# Designing a minibinder against a DUF2478 domain protein

The target is a DUF2478 domain-containing protein from Chloroflexota, or possibly one domain of it.

Target sequence: MTYHLGHALPLYALTGPRGAGKTTFCRRLIDLARMAGRDVAGVISPAVVEQGARMGFDVEAIRTAERRIFGRAAPAAGLEIALGRWFFSPATLAWGNHILSTSCPCDALIVDEIGPLELLRGEGWTAALDILRAGDYRIALVVVRPELLDAAHATLPIARCFDVQSDHDKNQLLALFTG

The binder has 94 residues and starts as: MSEEERRRREREERREELKAELRDAIPILRDFVENPVSGPEAAEEVLEGVADVIFEVLDDDDDLFDDPEFARLFRQVLRLLLEVLRKIERERRR

Co-folded model of the target and the binder:
């Protein structure tokens, strides 16, 4: 309900290369913010790894821990949207956008991850773009690859970017999310 | 030639191909930024092609961005693409 009138939105980016632990760190943020009594909402995208190789990723709703298949390296029933080497579920995309659209108000909003589909084409997690801009949260974190930071700043009112490979930055985020 | 050496050559060749694509895109995107009478249908076709290259680059498992020239070209293309997209958006709301 409440917007941050006349102030920069408390919207931050978490960045780092693929495989640098961005999703793992988001889980730590969720756990510690909840221990501090915060209502945490949004989505995370855990990787599916088989025999050391990334075979896909899922979407997990933060409030409920419900997890669904989102993308895989091979086509299958229900995985018919091709983008690069991945095949995505339109049903899971719709579900994740519904989860996002009902996330606010909340104390902490986490969106893992925003990519070129969202930033360059205005597709994908479209509900995330809406709620991140609306500001009906005490704090928000969006996960973005380093190569897309310029596009993310052009698209979202990101106040500051934190690097998952920096212990200092991670400690600052932990303090923000639990304070 | 070893299999390891062959794989390395293929990765380097792919990287140089992507650099050439990025380099070729720069003058095209710059012209759209600077030319207010460019047709929107032609701009959308070029933008779609450049965006497809960007999606491919970001989906690649290789360490493309360890190459400073690649990183510079990618950043330049992305910045120009964003400017073209903003210009198209302004024309639609005019």
């Amino acid at each position: 309900m409440t917007y941050h009138l006349g102030h920069a939105l408390p919207l931050y980016a978490l960045t780092g290369p693929r495989g640098a632990g961005k999703t793992t760190f988001c889980r730590r943020l969720i756990d510690l913010a909840r221990m501090a009594g915060r209502d945490v909402a949004g989505v995370i995208s855990p990787a599916v790894v088989e025999q050391g190789a990334r075979m896909g990723f899922d979407v997990e709703a933060i409030r409920t821990a419900e997890r669904r298949i989102f993308g895989r390296a091979a086509p299958a029933a229900g995985l018919e949207i091709a983008l690069g080497r991945w095949f995505f579920s339109p049903a899971t995309l719709a579900w994740g956008n519904h989860i996002l659209s009902t996330s606010c108000p909340c104390d902490a909003l986490i969106v893992d991850e925003i990519g070129p589909l969202e930033l360059l084409r205005g597709e994908g997690w479209t509900a995330a773009l809406d709620i991140l801009r609306a500001g009906d949260y005490r704090i928000a974190l969006v996960v973005v690859r380093p190569e897309l930071l310029d596009a993310a700043h052009a698209t979202l009112p990101i106040a500051r970017c934190f690097d998952v490979q920096s212990d200092h930055d991670k400690n600052q985020l932990l303090a923000l999310f639990t304070g | 030639m070893s299999e390891e050496e062959r794989r390395r050559r293929e990765r380097e060749e792919r990287r140089e191909e992507l650099k050439a694509e990025l380099r070729d895109a720069i003058p095209i995107l710059r012209d759209f930024v600077e030319n207010p009478v460019s047709g929107p249908e032609a701009a959308e076709e070029v933008l779609e092609g450049v965006a497809d290259v960007i999606f491919e680059v970001l989906d690649d498992d290789d360490d493309l961005f360890d190459d400073p020239e690649f990183a510079r070209l990618f950043r330049q293309v992305l910045r120009l693409l964003l400017e073209v997209l903003r210009k198209i958006e302004r024309e639609r709301r005019r």

The target's site combines nonpolar residues, including Leu83, Pro116, Leu120, Leu148 and Ala151, with charged ones, including Arg18, Arg85, Arg121, Arg145, Glu147 and Asp150. The binder meets it with helix 2, helix 3 and the loop between them.

All structures and binding effects here come from computed models of the complex, not from measurements. Each step edits the reference, meaning the best design so far, and is compared with it.

## Helix 2 and its neighbours

How would phenylalanine 55 to lysine, phenylalanine 65 to tyrosine and leucine 85 to threonine together change the interaction?

Result: They are predicted to weaken it greatly. In the reference, binder Phe55 lies against target Leu83, Pro116, Leu117 and Arg121, loop residue Phe65 against target Glu147, and helix 3's Leu85 against target Leu120. The variant cannot be placed reliably on the target. Lost nonpolar packing is a plausible cause, but no single edit can be blamed.

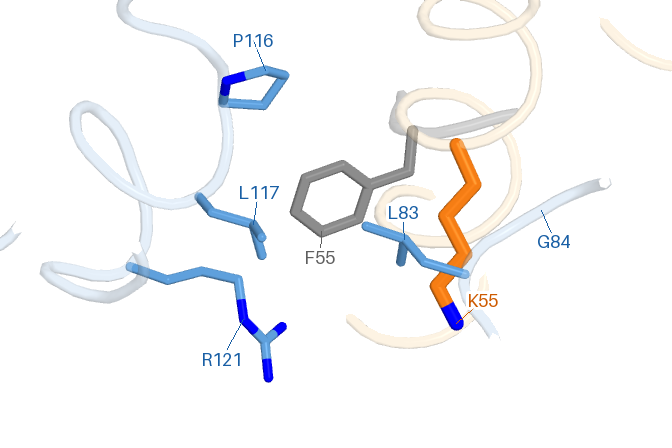
Phenylalanine 55 to lysine beside target Leu83, Pro116, Leu117 and Arg121, with the old side chain gray, the new one orange and target residues blue. These views use one predicted model apiece and draw its polar contacts as dashes; the discussion ignores those that don't recur across predictions.

Is the effect of glutamate 48 to tryptophan on affinity positive, negative or null?

Result: Negative, in the prediction. Glu48 in helix 2 only grazes target Arg121, whereas tryptophan rests against it. However, binder Arg75 loses its salt bridge to target Asp150, which may outweigh the added packing.

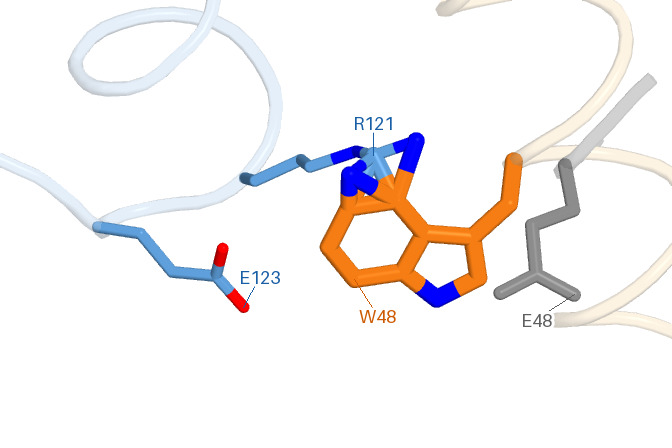
Glutamate 48 to tryptophan, with target Arg121 and Glu123.

Does a variant with glutamate 48 to arginine, aspartate 52 to asparagine and phenylalanine 55 to alanine gain or lose affinity?

Result: Neither; predicted affinity is about the same, and the reference stays. Binder Arg48 brings a like charge near target Arg121, position 52 loses its salt bridge to that arginine, and Ala55 keeps only target Leu83 and Pro116. Binder Ala51 gains contact with target Leu120, but the contacts do not really explain why so much loss is tolerated.

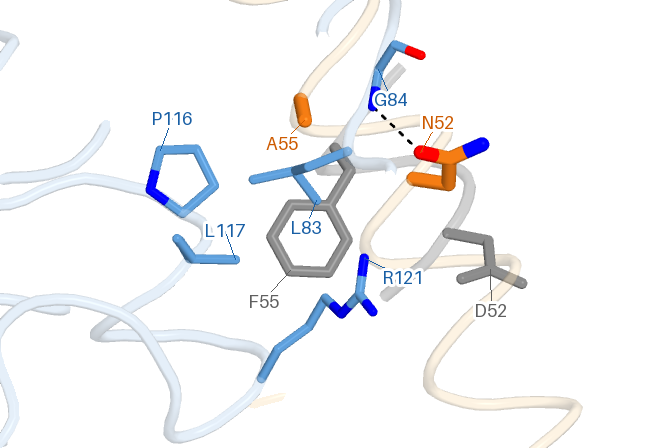
Phenylalanine 55 to alanine and aspartate 52 to asparagine, with target Leu83, Gly84, Pro116, Leu117 and Arg121.

What is the effect on affinity of leucine 58 to glutamate, aspartate 61 to asparagine and leucine 85 to threonine?

Result: Predicted affinity decreases sharply, and no dependable binding arrangement emerges. Leu58 in helix 2 normally nestles among target Pro116, Glu147 and Leu148, where glutamate could face both burial and repulsion. Asn61 lacks the charge that pairs binder Asp61 with target Arg18 and Arg85. Binder Thr85 also appears in the first step, but is never tested alone.

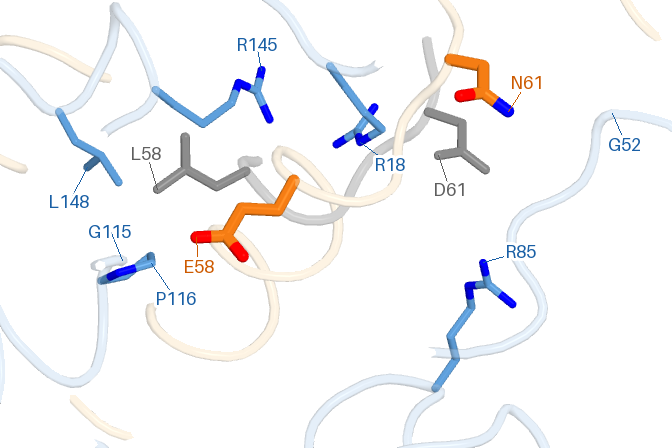
Leucine 58 to glutamate and aspartate 61 to asparagine, with target Arg18, Arg85, Pro116, Arg145 and Leu148.

## The connecting loop

What does phenylalanine 65 to tryptophan do to binding?

Result: It is predicted to impair binding. Both rings contact target Glu147, but with tryptophan, binder Asp61 loses its salt bridges and binder Asp59 its hydrogen bond to the target Arg85 backbone. The larger ring may displace the loop.

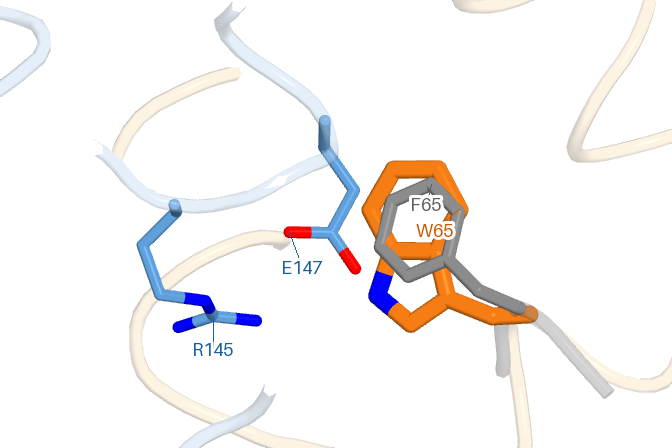
Phenylalanine 65 to tryptophan, with target Arg145 and Glu147.

How would aspartate 61 to glutamine change the interaction?

Result: It likely wouldn't change it in the model, so the reference stays. Glutamine gives up the salt bridges to target Arg18 and Arg85 but still leans on the latter. A new bridge between binder Arg79 and target Asp150 may compensate.

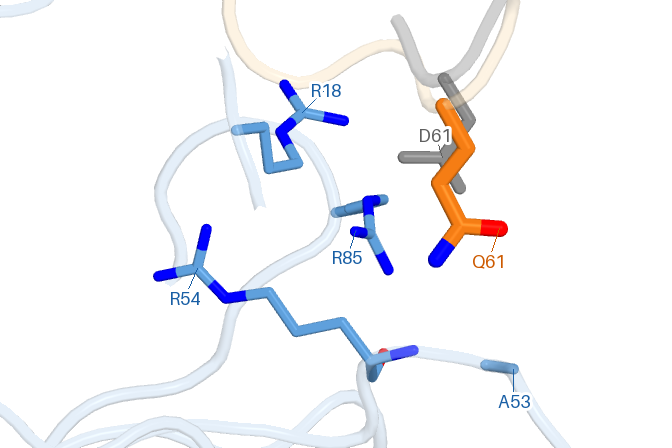
Aspartate 61 to glutamine, with target Arg18, Ala53, Arg54 and Arg85.

## From target Leu120 to Arg18

Is the effect of leucine 85 to lysine positive, negative or null?

Result: Positive for predicted affinity, and this variant becomes the reference. Like leucine, the helix 3 lysine packs against target Leu120, presumably through its carbon chain, leaving its charge free to reach water. Helix 2 also resettles: binder Leu47 and Ala51 meet target Arg121, while binder Ile54 and Phe55 shed some contacts. The gain may reflect this shift.

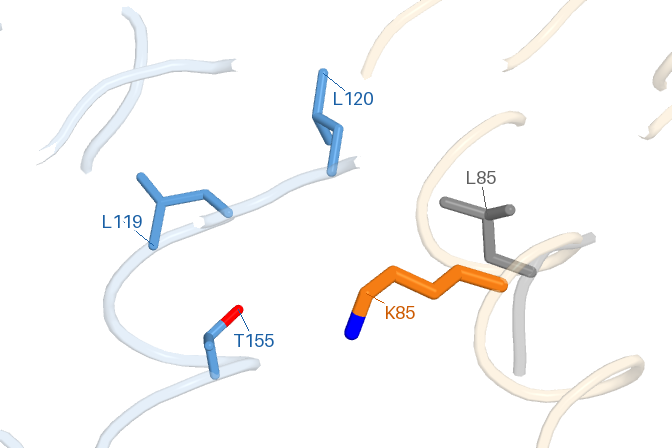
Leucine 85 to lysine, with target Leu119, Leu120 and Thr155.

Does the leucine 58 to phenylalanine variant gain or lose affinity?

Result: It loses predicted affinity. The ring contacts target Pro116, Arg145 and Leu148, but leucine's backbone hydrogen bond to Arg145 and its contact with target Glu147 disappear. Binder Leu47, Glu48 and Ala51 also lose contacts with target Arg121. Despite a new salt bridge from binder Asp59 to target Arg145, the ring seems to fit less well.

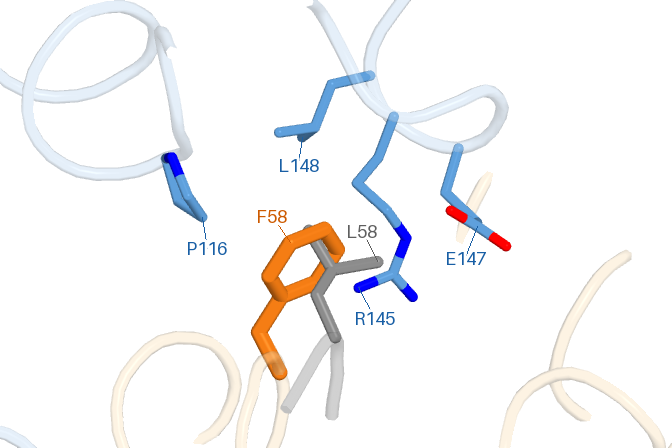
Leucine 58 to phenylalanine, with target Pro116, Arg145, Glu147 and Leu148.

How does aspartate 61 to leucine affect affinity?

Result: Computed affinity decreases. The loop loses its salt bridge to target Arg18, and leucine finds no lasting contact. Since glutamine is tolerated on the earlier reference, this position may need polarity more than charge.

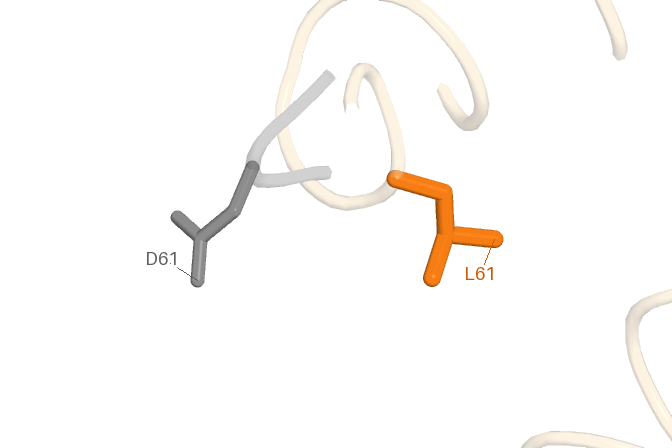
Aspartate 61 to leucine, with the old binder overlaid on the new pose and no target residue close enough to draw.

## Around target Arg121

What does alanine 51 to isoleucine do to binding?

Result: It enhances predicted binding and is carried into the reference. Both side chains touch target Arg121 from helix 2, but isoleucine offers more surface to the arginine's carbon chain. Binder Glu48 trades a backbone hydrogen bond for a salt bridge to that arginine, and binder Ile54 and Phe55 regain target Leu120 and Leu117, respectively.

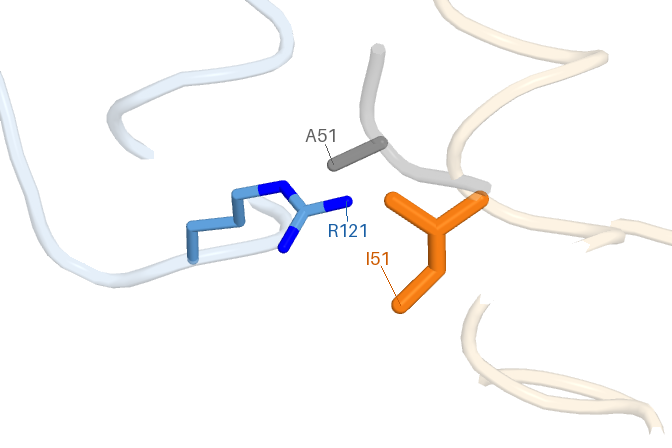
Alanine 51 to isoleucine, with target Arg121.

How would leucine 47 to glutamine, aspartate 52 to glutamine and leucine 81 to methionine change the interaction?

Result: They are predicted to strengthen it, and all three join the reference. Binder Gln47 hydrogen-bonds to target Arg121, where leucine has no stable contact. Binder Gln52 exchanges a salt bridge with that arginine for hydrogen bonds to the backbone of target Ala82 and Gly84. In helix 3, Met81 settles onto target Leu120, which leucine only brushes. Each could contribute, but their shares cannot be separated.

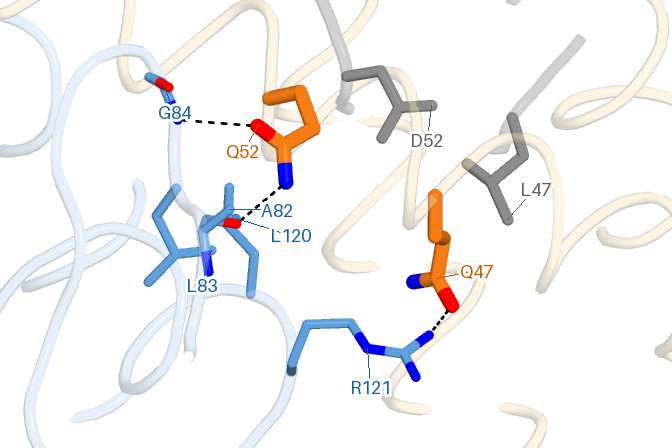
Aspartate 52 to glutamine and leucine 47 to glutamine, with target Ala82, Leu83, Gly84, Leu120 and Arg121.

## The loop and the two helices

Is the effect of aspartate 62 to asparagine positive, negative or null?

Result: Essentially null in the prediction, so the reference stays. Neither side chain at this loop position holds a contact with the target, which probably explains the tolerance.

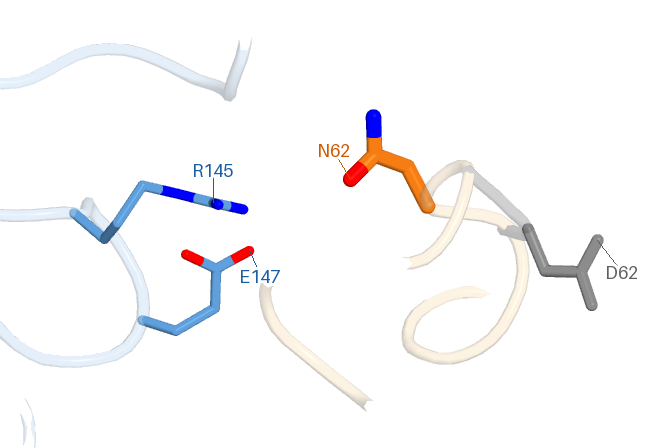
Aspartate 62 to asparagine, with target Arg145 and Glu147.

Does a variant with isoleucine 51 to tryptophan, glutamine 52 to leucine and leucine 78 to lysine gain or lose affinity?

Result: It loses much of its predicted affinity. Binder Trp51 reaches target Leu83 and Leu117 but leaves Leu120, and binder Ile54 and Phe55 lose target Pro116. Binder Leu52 cannot make glutamine's hydrogen bonds. In helix 3, Lys78 gains a salt bridge to target Asp150 but gives up target Leu148. Together, the edits seem to disturb the central packing.

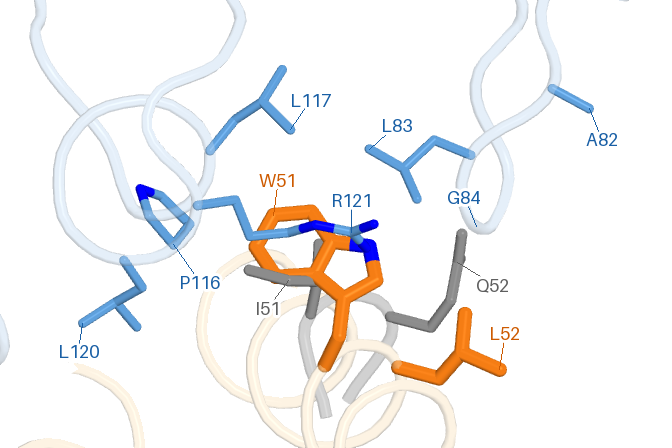
Isoleucine 51 to tryptophan and glutamine 52 to leucine, with target Ala82, Leu83, Gly84, Pro116, Leu120 and Arg121.

What is the effect of leucine 82 to arginine on affinity?

Result: Predicted affinity decreases. Leucine in helix 3 covers target Leu120, Ala151 and Ala154, while arginine keeps only the alanines. This nonpolar patch probably suits a charged side chain poorly.

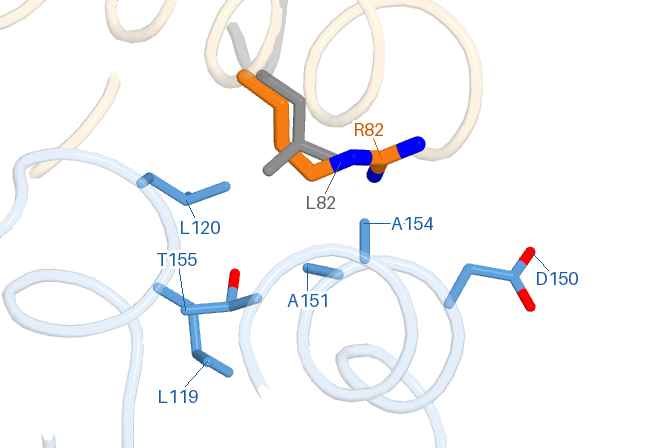
Leucine 82 to arginine, with target Leu120, Asp150, Ala151 and Ala154.

What does glutamate 83 to arginine do to binding?

Result: It leaves predicted binding about unchanged and is not kept. Neither helix 3 side chain engages the target. Binder Lys85 gains a hydrogen bond to the target Leu119 backbone, without evident benefit.

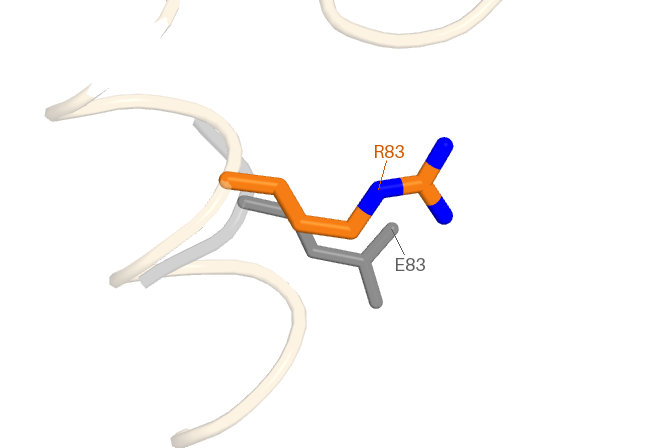
Glutamate 83 to arginine, with no target residue close enough to draw.

## What the target wants from a binder

The best design carries Gln47, Ile51, Gln52, Met81 and Lys85. Its interface is confidently modelled, and its predicted binding is far better than the starting design's.

Final sequence: MSEEERRRREREERREELKAELRDAIPILRDFVENPVSGPEAAEEVQEGVIQVIFEVLDDDDDLFDDPEFARLFRQVLRLMLEVKRKIERERRR

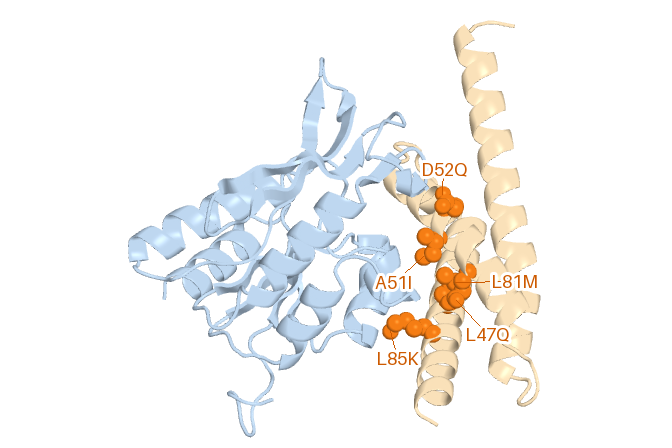
The whole final complex, with the target pale blue, the binder pale orange and side chains that differ from the start as orange spheres.

The predictions favor nonpolar side chains over the target's Pro116 and Leu120. Binder Ile51, Ile54, Phe55 and Leu58 cover the proline, while Ile51, Leu78, Met81 and Leu82 cover the leucine. Lysine is preferred to leucine at binder position 85, even though it ends up near target Arg133.

Around this core, the predictions favor polar partners. Binder Gln47 meets target Arg121, and Gln52 the target backbone, although these glutamines are tested only as part of a group. Binder Asp59 pairs with target Arg85 and Trp86, Asp61 with target Arg18, and Arg75 with target Asp150. Binder positions 62 and 83 tolerate the edits tried.

The models argue against larger aromatic side chains at binder positions 48, 58 and 65, leucine at 61 and arginine at 82. Tryptophan at 51, threonine at 85 and charges at 55, 58 or 78 also deserve caution, though each appears only alongside other edits.